The target is a ketosteroid isomerase-like protein, and the surface covered by the binder includes an acidic patch, a loop rich in glycine, and strands bearing several arginines. The binder is a helical miniprotein of 93 residues.

Target sequence: MKQNLLLSFSVLLICFSSALAQKKTTAQQEVEKMVVLFFDALTEADMPKLRQTCTDDFLLLEDGEVWNLDTLQAKLAGGRPADFKRVNSFDFFRTDVRGDVAWLAYENTAVITRGQRERTIRWLESAVLEKTKRGWRLRVLHSTVIRDKP

Starting binder sequence: MELTAAEAAAAFSALLDRVEENRGDPDEQRRARRAAKELGRDRLPHVESPDDPNAELVQIIQYAIVDLMVFGDIDSDDIDEARARIAALQARQ

Predicted structure:
């Protein structure tokens, strides 16, 4: 009887410890914030700000394409329409930090507005970040559009 | 590889024509997505800043390419605006 009771308490302690491990650390919050800042800069077409969120060798993998920061600059160089608005929201369902490397998986939802017209685009994304002397920076972003199958 | 401004405007106009003519056709929407991706990848005139002569043309096209790559379609009001703005650019030539 006592041995079975002790085994029951051990199982409960393991489960309790697992539940406590769900709280985000400061590092997890910082890397998630860097993703948010990247998309804020993208919305503003602000290349200096965008470069500051990334490592120099950053790559974006988008819908079968590979874009570096120079590619992004070229795509954004014409700026945004005057009535353009974009609001991104994120559902971070995985944020792992190991030393100076982090990797994230999340859903990214953009609500895009032109005057009275509004549309929503969703992506599943993953990101890899490195901790540099200047703090956490995105090194790789992989994005795939969520769309209905034909 | 890189198109002139006139060639880019013509290619974009042809893509918009196909989209309007084929609304609701899934096969044509997939073709429009591929055409939009190709046009936006490396065929547009190079632009380094909003002050470049081709900046407005590239802005018009790159904005529309987002919807075309995602949906293979784009709102009729966005098409009308894009065409009017391109026509104004060409008249200023």
């Amino acid at each position: 009887m006592k041995q079975n009771l002790l085994l029951s308490f051990s199982v409960l302690l393991i489960c309790f410890s697992s539940a406590l491990a769900q709280k985000k650390t400061t590092a997890q919050q910082e890397v998630e914030k860097m993703v948010v800042l990247f998309f804020d800069a993208l919305t503003e077409a602000d290349m200096p700000k965008l470069r500051q969120t990334c490592t120099d060798d950053f790559l974006l993998l988008e819908d079968g394409e590979v874009w570096n920061l120079d590619t992004l600059q070229a795509k954004l160089a014409g700026g945004r329409p005057a009535d353009f608005k974009r609001v991104n929201s994120f559902d971070f369902f995985r944020t792992d930090v190991r030393g100076d490397v982090a990797w994230l998986a999340y859903e990214n939802t953009a609500v895009i507005t032109r005057g009275q017209r509004e549309r929503t685009i969703r992506w599943l994304e993953s990101a890899v970040l490195e901790k540099t002397k200047r703090g956490w920076r995105l090194r790789v972003l992989h994005s795939t559009v969520i769309r209905d199958k034909p | 590889m890189e198109l002139t401004a006139a060639e880019a405007a013509a290619a974009f106009s042809a893509l918009l024509d196909r989209v309007e003519e084929n609304r609701g056709d899934p096969d044509e929407q997939r073709r429009a997505r591929r055409a939009a991706k190709e046009l936006g990848r490396d065929r547009l005139p190079h632009v380094e800043s909003p002050d470049d002569p081709n900046a407005e043309l590239v802005q018009i096209i790159q904005y529309a390419i987002v919807d075309l790559m995602v949906f293979g379609d784009i709102d009729s009001d966005d098409i009308d605006e894009a065409r009017a703005r391109i026509a104004a650019l060409q008249a200023r030539q």

All structures here are computed, and each verdict on binding is a prediction drawn from a modeled interface, not a measurement. Every substitution is made in the current lead, the best binder so far.

## Design 1: position 41

Is arginine 41 to tyrosine, in helix 2, harmful or helpful to the complex?

Result: Helpful, by prediction. The arginine forms a salt bridge with target Glu65. Tyrosine gives that up but lies against target Asp63, Glu65 and Trp67, and hydrogen bonds to Asp63. Its ring probably covers this patch more fully while still offering a polar group. This design becomes the current lead.

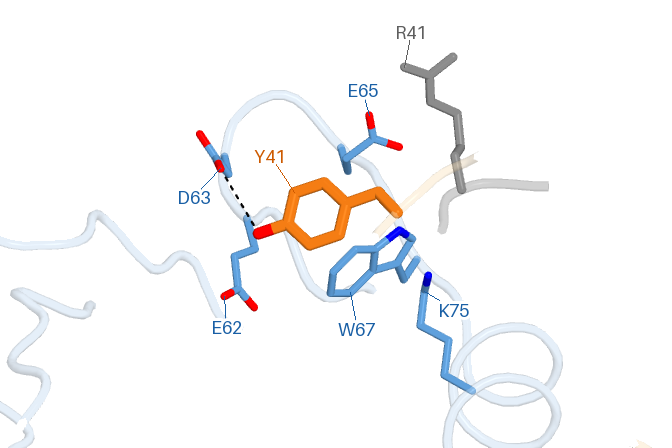
Arginine 41 (gray) to tyrosine (orange), with target Asp63, Glu65 and Trp67 among the residues in blue. The close-ups each come from a single predicted structure, whose polar contacts are dashed; the description keeps to bonds found in a majority of the models.

## Design 2: positions 42 and 59

Suppose aspartate 42 goes to histidine and glutamine 59 to tryptophan. Would that upgrade binding?

Result: Yes, a predicted upgrade. In helix 2, histidine replaces a negative charge close to target Glu65 with a hydrogen bond to it. In helix 3, glutamine reaches target Gly78 and Pro81, whereas tryptophan lies along that whole stretch of loop and hydrogen bonds to the Gly78 and Gly79 backbone. Less repulsion and broader packing may both contribute. Both substitutions join Tyr41 in the current lead.

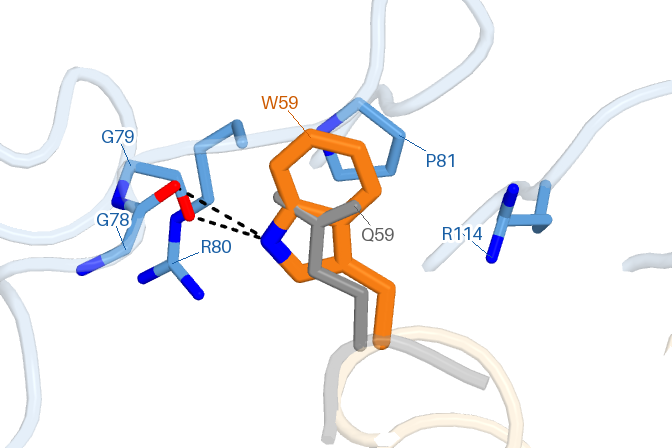
Glutamine 59 to tryptophan, beside the target loop from Gly78 to Pro81.

## Design 3: positions 40 and 59

Does the variant with glycine 40 to phenylalanine and tryptophan 59 to serine outperform the current lead?

Result: No, it is predicted to underperform. Phenylalanine only grazes target Trp67 and Lys75, from a helix 2 site with no lasting contact before. Serine hydrogen bonds to target Arg114 but surrenders the tryptophan's hold on the loop. That loss is a plausible cause, though the two substitutions cannot be separated. Neither is kept.

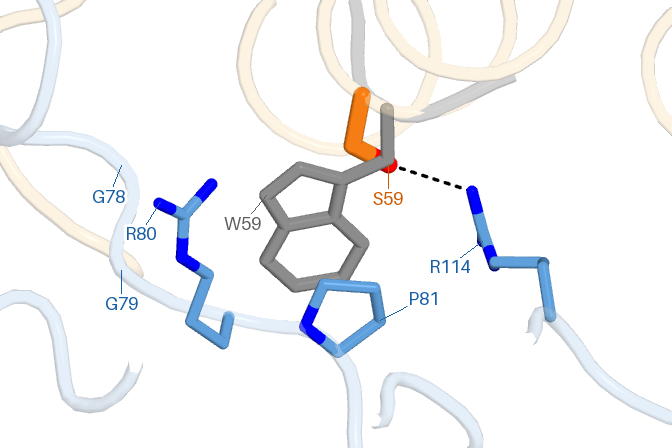
Tryptophan 59 to serine, with target Gly78 to Pro81 and Arg114.

## Design 4: position 85

Does arginine 85 to histidine, in helix 4, help or harm the complex?

Result: It does great harm in the model. Although near a like charge, the arginine rests against target Arg114 and forms a salt bridge with target Asp83. The shorter, mostly neutral histidine holds neither, and binder Glu56 loses its bridge to Arg114. Reach and charge both seem useful here, and Arg85 stays.

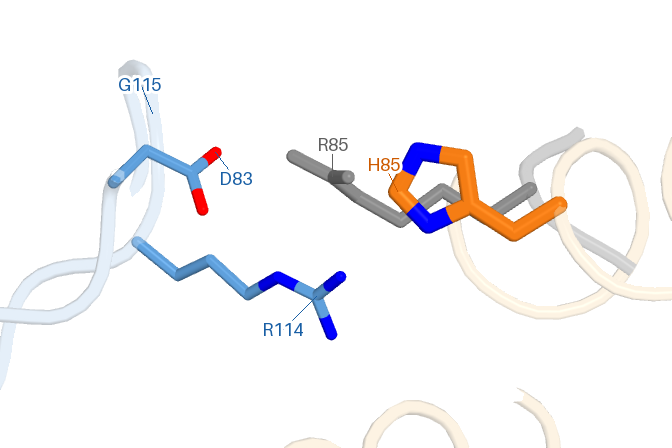
Arginine 85 to histidine, near target Asp83 and Arg114.

## Design 5: position 69

Would swapping methionine 69 to phenylalanine, in helix 3, be an upgrade?

Result: No, a predicted downgrade. Methionine only brushes target Arg147, while phenylalanine hydrogen bonds to it through its own backbone. Elsewhere, binder Trp59 gains target Phe84 but lets go of Gly78. The rigid ring may disturb how the helix sits, and it is not kept.

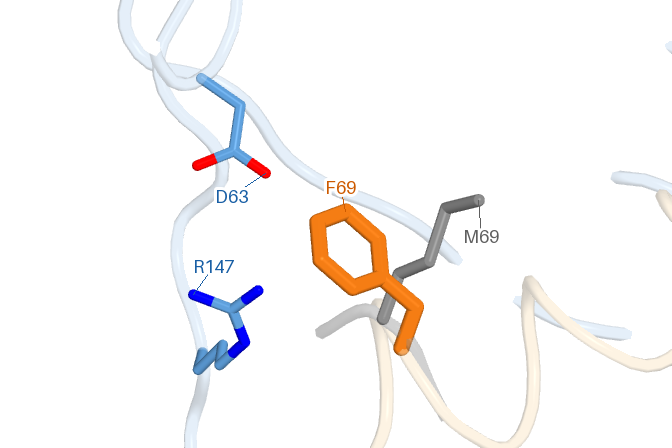
Methionine 69 to phenylalanine, with target Asp63 and Arg147.

## Design 6: position 67

Does the aspartate 67 to tryptophan variant bind better than the current lead?

Result: No, it is expected to fall far behind. This helix 3 aspartate forms a salt bridge with target Arg119. Tryptophan touches both Arg119 and target Ile121 but cannot pair with the charge. Binder Asp75 picks up a bridge to Arg119, apparently too little compensation, and Asp67 stays.

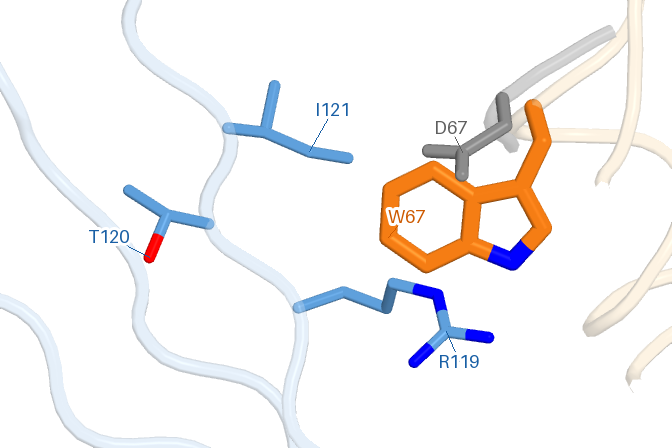
Aspartate 67 to tryptophan, beside target Arg119 and Ile121.

## Design 7: position 71

Is phenylalanine 71 to glutamate, in helix 3, harmful or helpful?

Result: Neither; the prediction is roughly neutral. The ring leans on target Arg147 and Lys149. Glutamate instead hydrogen bonds to the backbone of target Asp148, close to that residue's negative charge. Gains and losses seem to cancel, so the current lead stands.

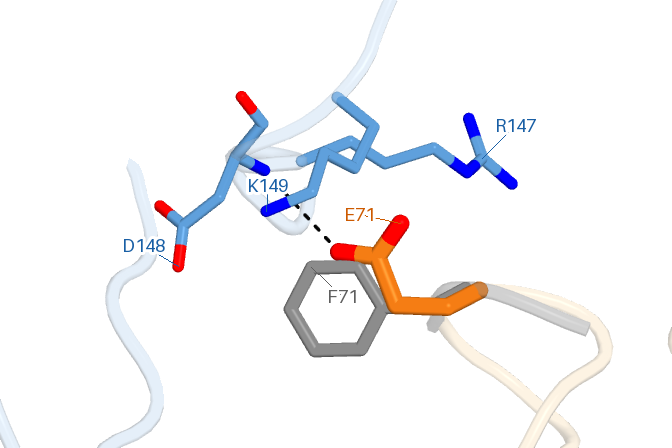
Phenylalanine 71 to glutamate, with target Arg147, Asp148 and Lys149.

## Design 8: positions 50 and 56

Suppose proline 50 goes to histidine and glutamate 56 to arginine. Is that an upgrade?

Result: No, a large predicted downgrade. In the current lead, the loop proline touches target Gly78, and the helix 3 glutamate pairs with target Arg114. The variant cannot be placed reliably, so its contacts are unknown. Repulsion between arginines is one possible cause, and a looser binder loop is another. Both substitutions are dropped.

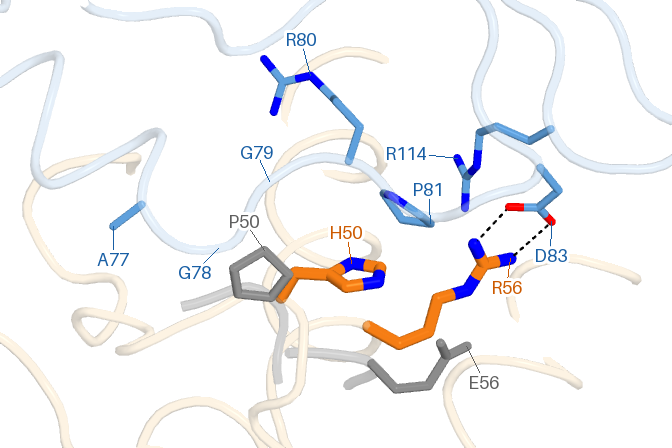
Proline 50 to histidine and glutamate 56 to arginine, with target residues including Gly78 and Arg114.

## Design 9: positions 46 and 59

Does combining histidine 46 to leucine with tryptophan 59 to serine beat the current lead?

Result: No, it underperforms in the model. Neither residue at binder loop position 46 keeps a contact with the target. Serine touches target Pro81 and hydrogen bonds to Arg114, but the bonds to the target's glycines disappear. A small side chain probably covers too little of that loop. The pair is set aside.

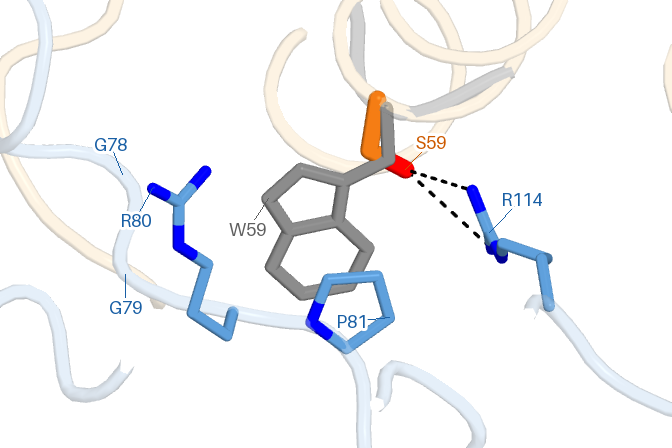
Tryptophan 59 to serine, near target Gly78, Gly79, Pro81 and Arg114.

## Design 10: position 81

Is glutamate 81 to leucine, in helix 4, good or bad for the complex?

Result: Neither; predicted binding is about the same. Both side chains rest against target Arg117, suggesting that this contact does not depend on a negative charge. The current lead keeps its glutamate.

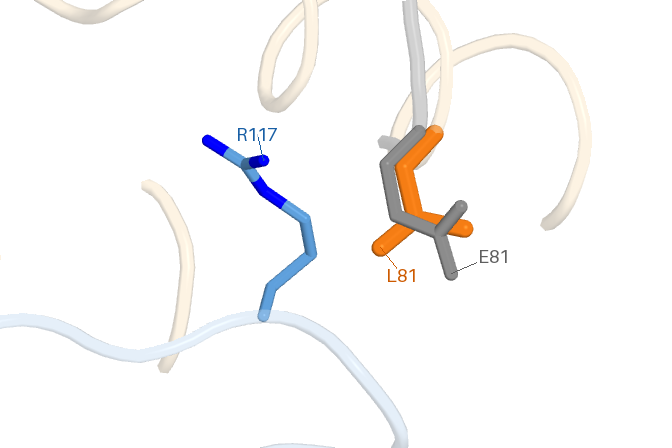
Glutamate 81 to leucine, beside target Arg117.

## Design 11: positions 59 and 76

Would tryptophan 59 to serine, together with serine 76 to proline, upgrade binding?

Result: No, the model gives a downgrade. Binder position 76, in helix 4, has no stable target contact before or after, though proline could strain the helix. Ser59 again trades broad loop coverage for hydrogen bonds to target Arg114. Every design carrying it fares worse, which points to the lost tryptophan without isolating it. Neither change is kept.

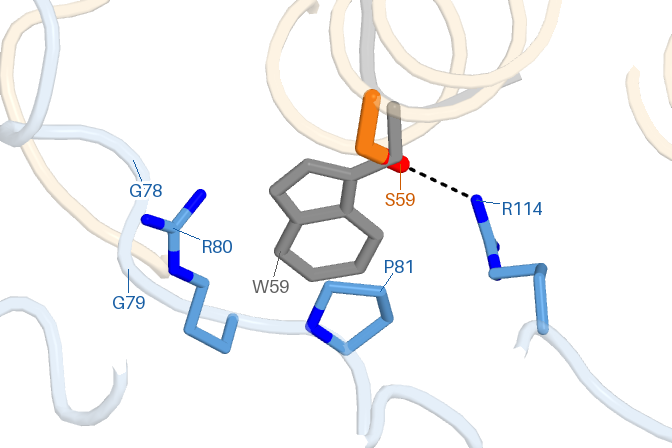
Tryptophan 59 to serine, alongside target Arg114 and the Gly78 to Pro81 loop.

## Design 12: position 47

Does the valine 47 to tyrosine variant outperform the current lead?

Result: No, it is predicted to do far worse. This loop valine only skims target Ala77 and Gly78. Tyrosine settles against Gly78, while binder Trp59 loses both its packing and its hydrogen bond there. The two large rings may compete for the same spot, and the valine stays.

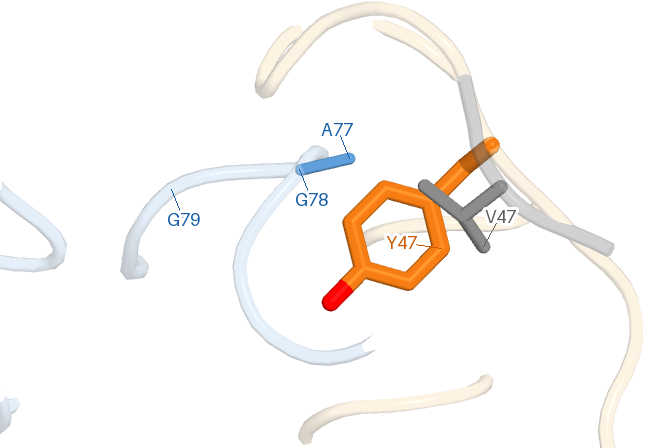
Valine 47 to tyrosine, with target Ala77, Gly78 and Gly79.

## Design 13: position 33

Is arginine 33 to glutamate, in helix 2, harmful or helpful?

Result: Neither; it is computed to be roughly neutral. Reversing the charge turns a like-charge contact with target Arg147 into a salt bridge. However, binder Lys37 loses its hydrogen bond to the target's Asp63 backbone and its contact with Glu65, which may offset the gain. The current lead is unchanged.

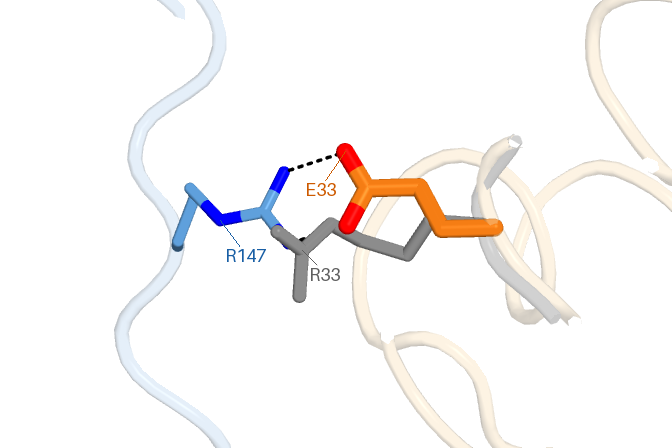
Arginine 33 to glutamate, beside target Arg147.

## Design 14: positions 40 and 46

Suppose glycine 40 goes to phenylalanine and histidine 46 to leucine. Would binding improve?

Result: No, a downgrade is expected. Neither position holds on to the target before or after, so direct contacts do not explain the outcome. The effect may be indirect, as binder Lys37 and Tyr63 each lose a hydrogen bond to the target. Both substitutions are dropped.

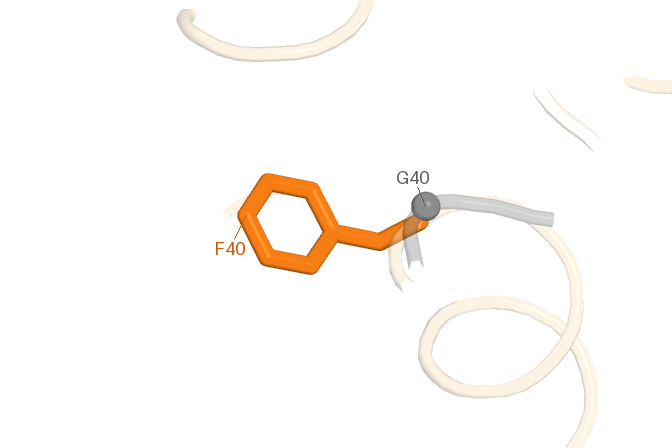
Glycine 40 to phenylalanine, with no target residue close enough to draw.

## Design 15: positions 56 and 67

Does a design with glutamate 56 to glutamine and aspartate 67 to tyrosine outperform the current lead?

Result: No, it underperforms by a wide predicted margin. Helix 3 loses its salt bridges to target Arg114 and Arg119. Glutamine finds no lasting partner, while tyrosine lies against target Arg119 and Ile121. The binder also shifts, and its Lys37 leaves the acidic patch. The two charges probably help position the helix, and both are retained.

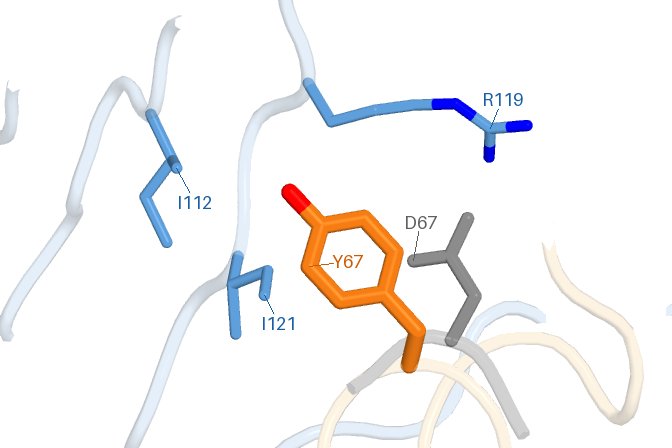
Aspartate 67 to tyrosine, with target Ile112, Arg119 and Ile121.

## Design 16: positions 67 and 73

Is aspartate 67 to tryptophan, paired with aspartate 73 to serine, harmful or helpful?

Result: Very harmful, by prediction. No trustworthy placement emerges, so new contacts cannot be read. Binder Asp73 sits in a loop without a regular target partner, whereas Asp67 pairs with target Arg119. The tryptophan alone is already very costly in design 6 and could account for this outcome. The current lead stands.

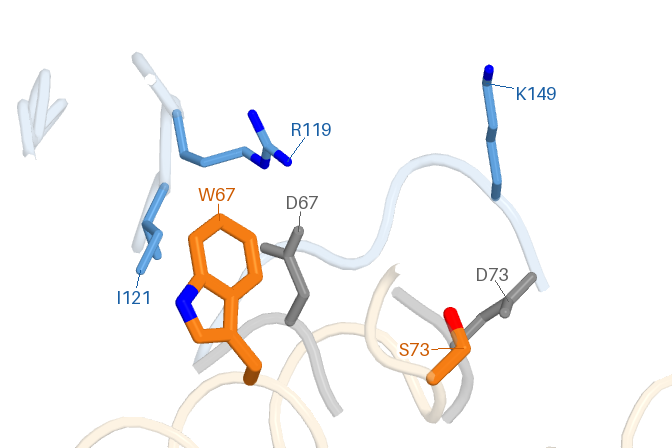
Aspartate 67 to tryptophan and aspartate 73 to serine, with target Arg119, Ile121 and Lys149.

## Design 17: positions 41 and 78

Would changing tyrosine 41 to arginine and aspartate 78 to phenylalanine be an upgrade?

Result: No, a steep downgrade in the model. Arginine regains its salt bridge with target Glu65 but gives up the tyrosine's contacts with Asp63, Trp67 and Lys75. In helix 4, the aspartate bridges target Arg117 and Arg119, whereas phenylalanine merely leans on Arg117. Design 1 suggests that the reversal costs something, and the lost bridges probably add to it. Neither substitution is kept.

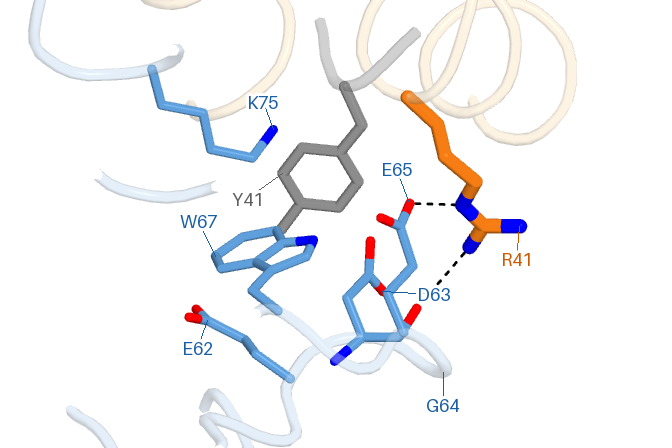
Tyrosine 41 to arginine, with target Asp63, Glu65, Trp67 and Lys75.

## What this target wants

The best overall is design 2, predicted to bind far better than the start, with a confidently modeled interface. It carries arginine 41 to tyrosine, aspartate 42 to histidine and glutamine 59 to tryptophan.

Final binder sequence: MELTAAEAAAAFSALLDRVEENRGDPDEQRRARRAAKELGYHRLPHVESPDDPNAELVWIIQYAIVDLMVFGDIDSDDIDEARARIAALQARQ

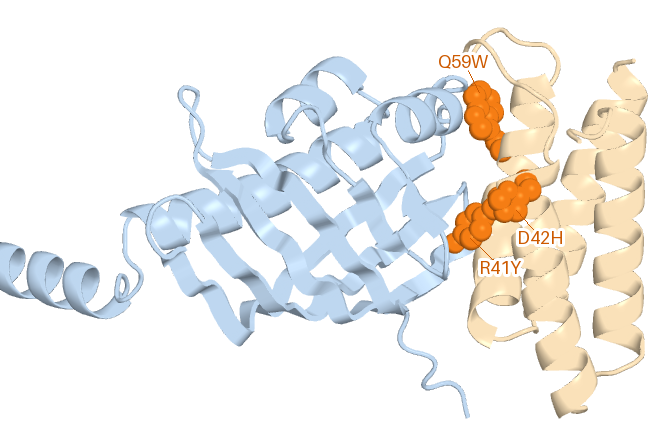
The final complex, with the target pale blue, the binder pale orange and the side chains that differ from the start as orange spheres.

At the target's acidic patch, the predictions favor a polar aromatic, Tyr41, accompanied by Lys37 and a hydrogen-bonding, nonacidic residue at binder position 42. Along the target's glycine loop they favor a broad ring, Trp59, though it is only tested alongside other substitutions.

Facing the target's arginines, they favor acids on the binder, most clearly Asp67 and, from paired substitutions, Glu56 and Asp78. A long, positive Arg85 suits target Asp83. Binder Tyr63 and Val70 also pack against the strands, but alternatives are untested. Positions 33, 71 and 81 tolerate the changes tried.

The predictions argue against aromatic rings at binder positions 47, 67 and 69, and against shortening 59 or 85. A new contact appears to be worth little when it displaces a salt bridge or loosens a neighbor's hold on the target.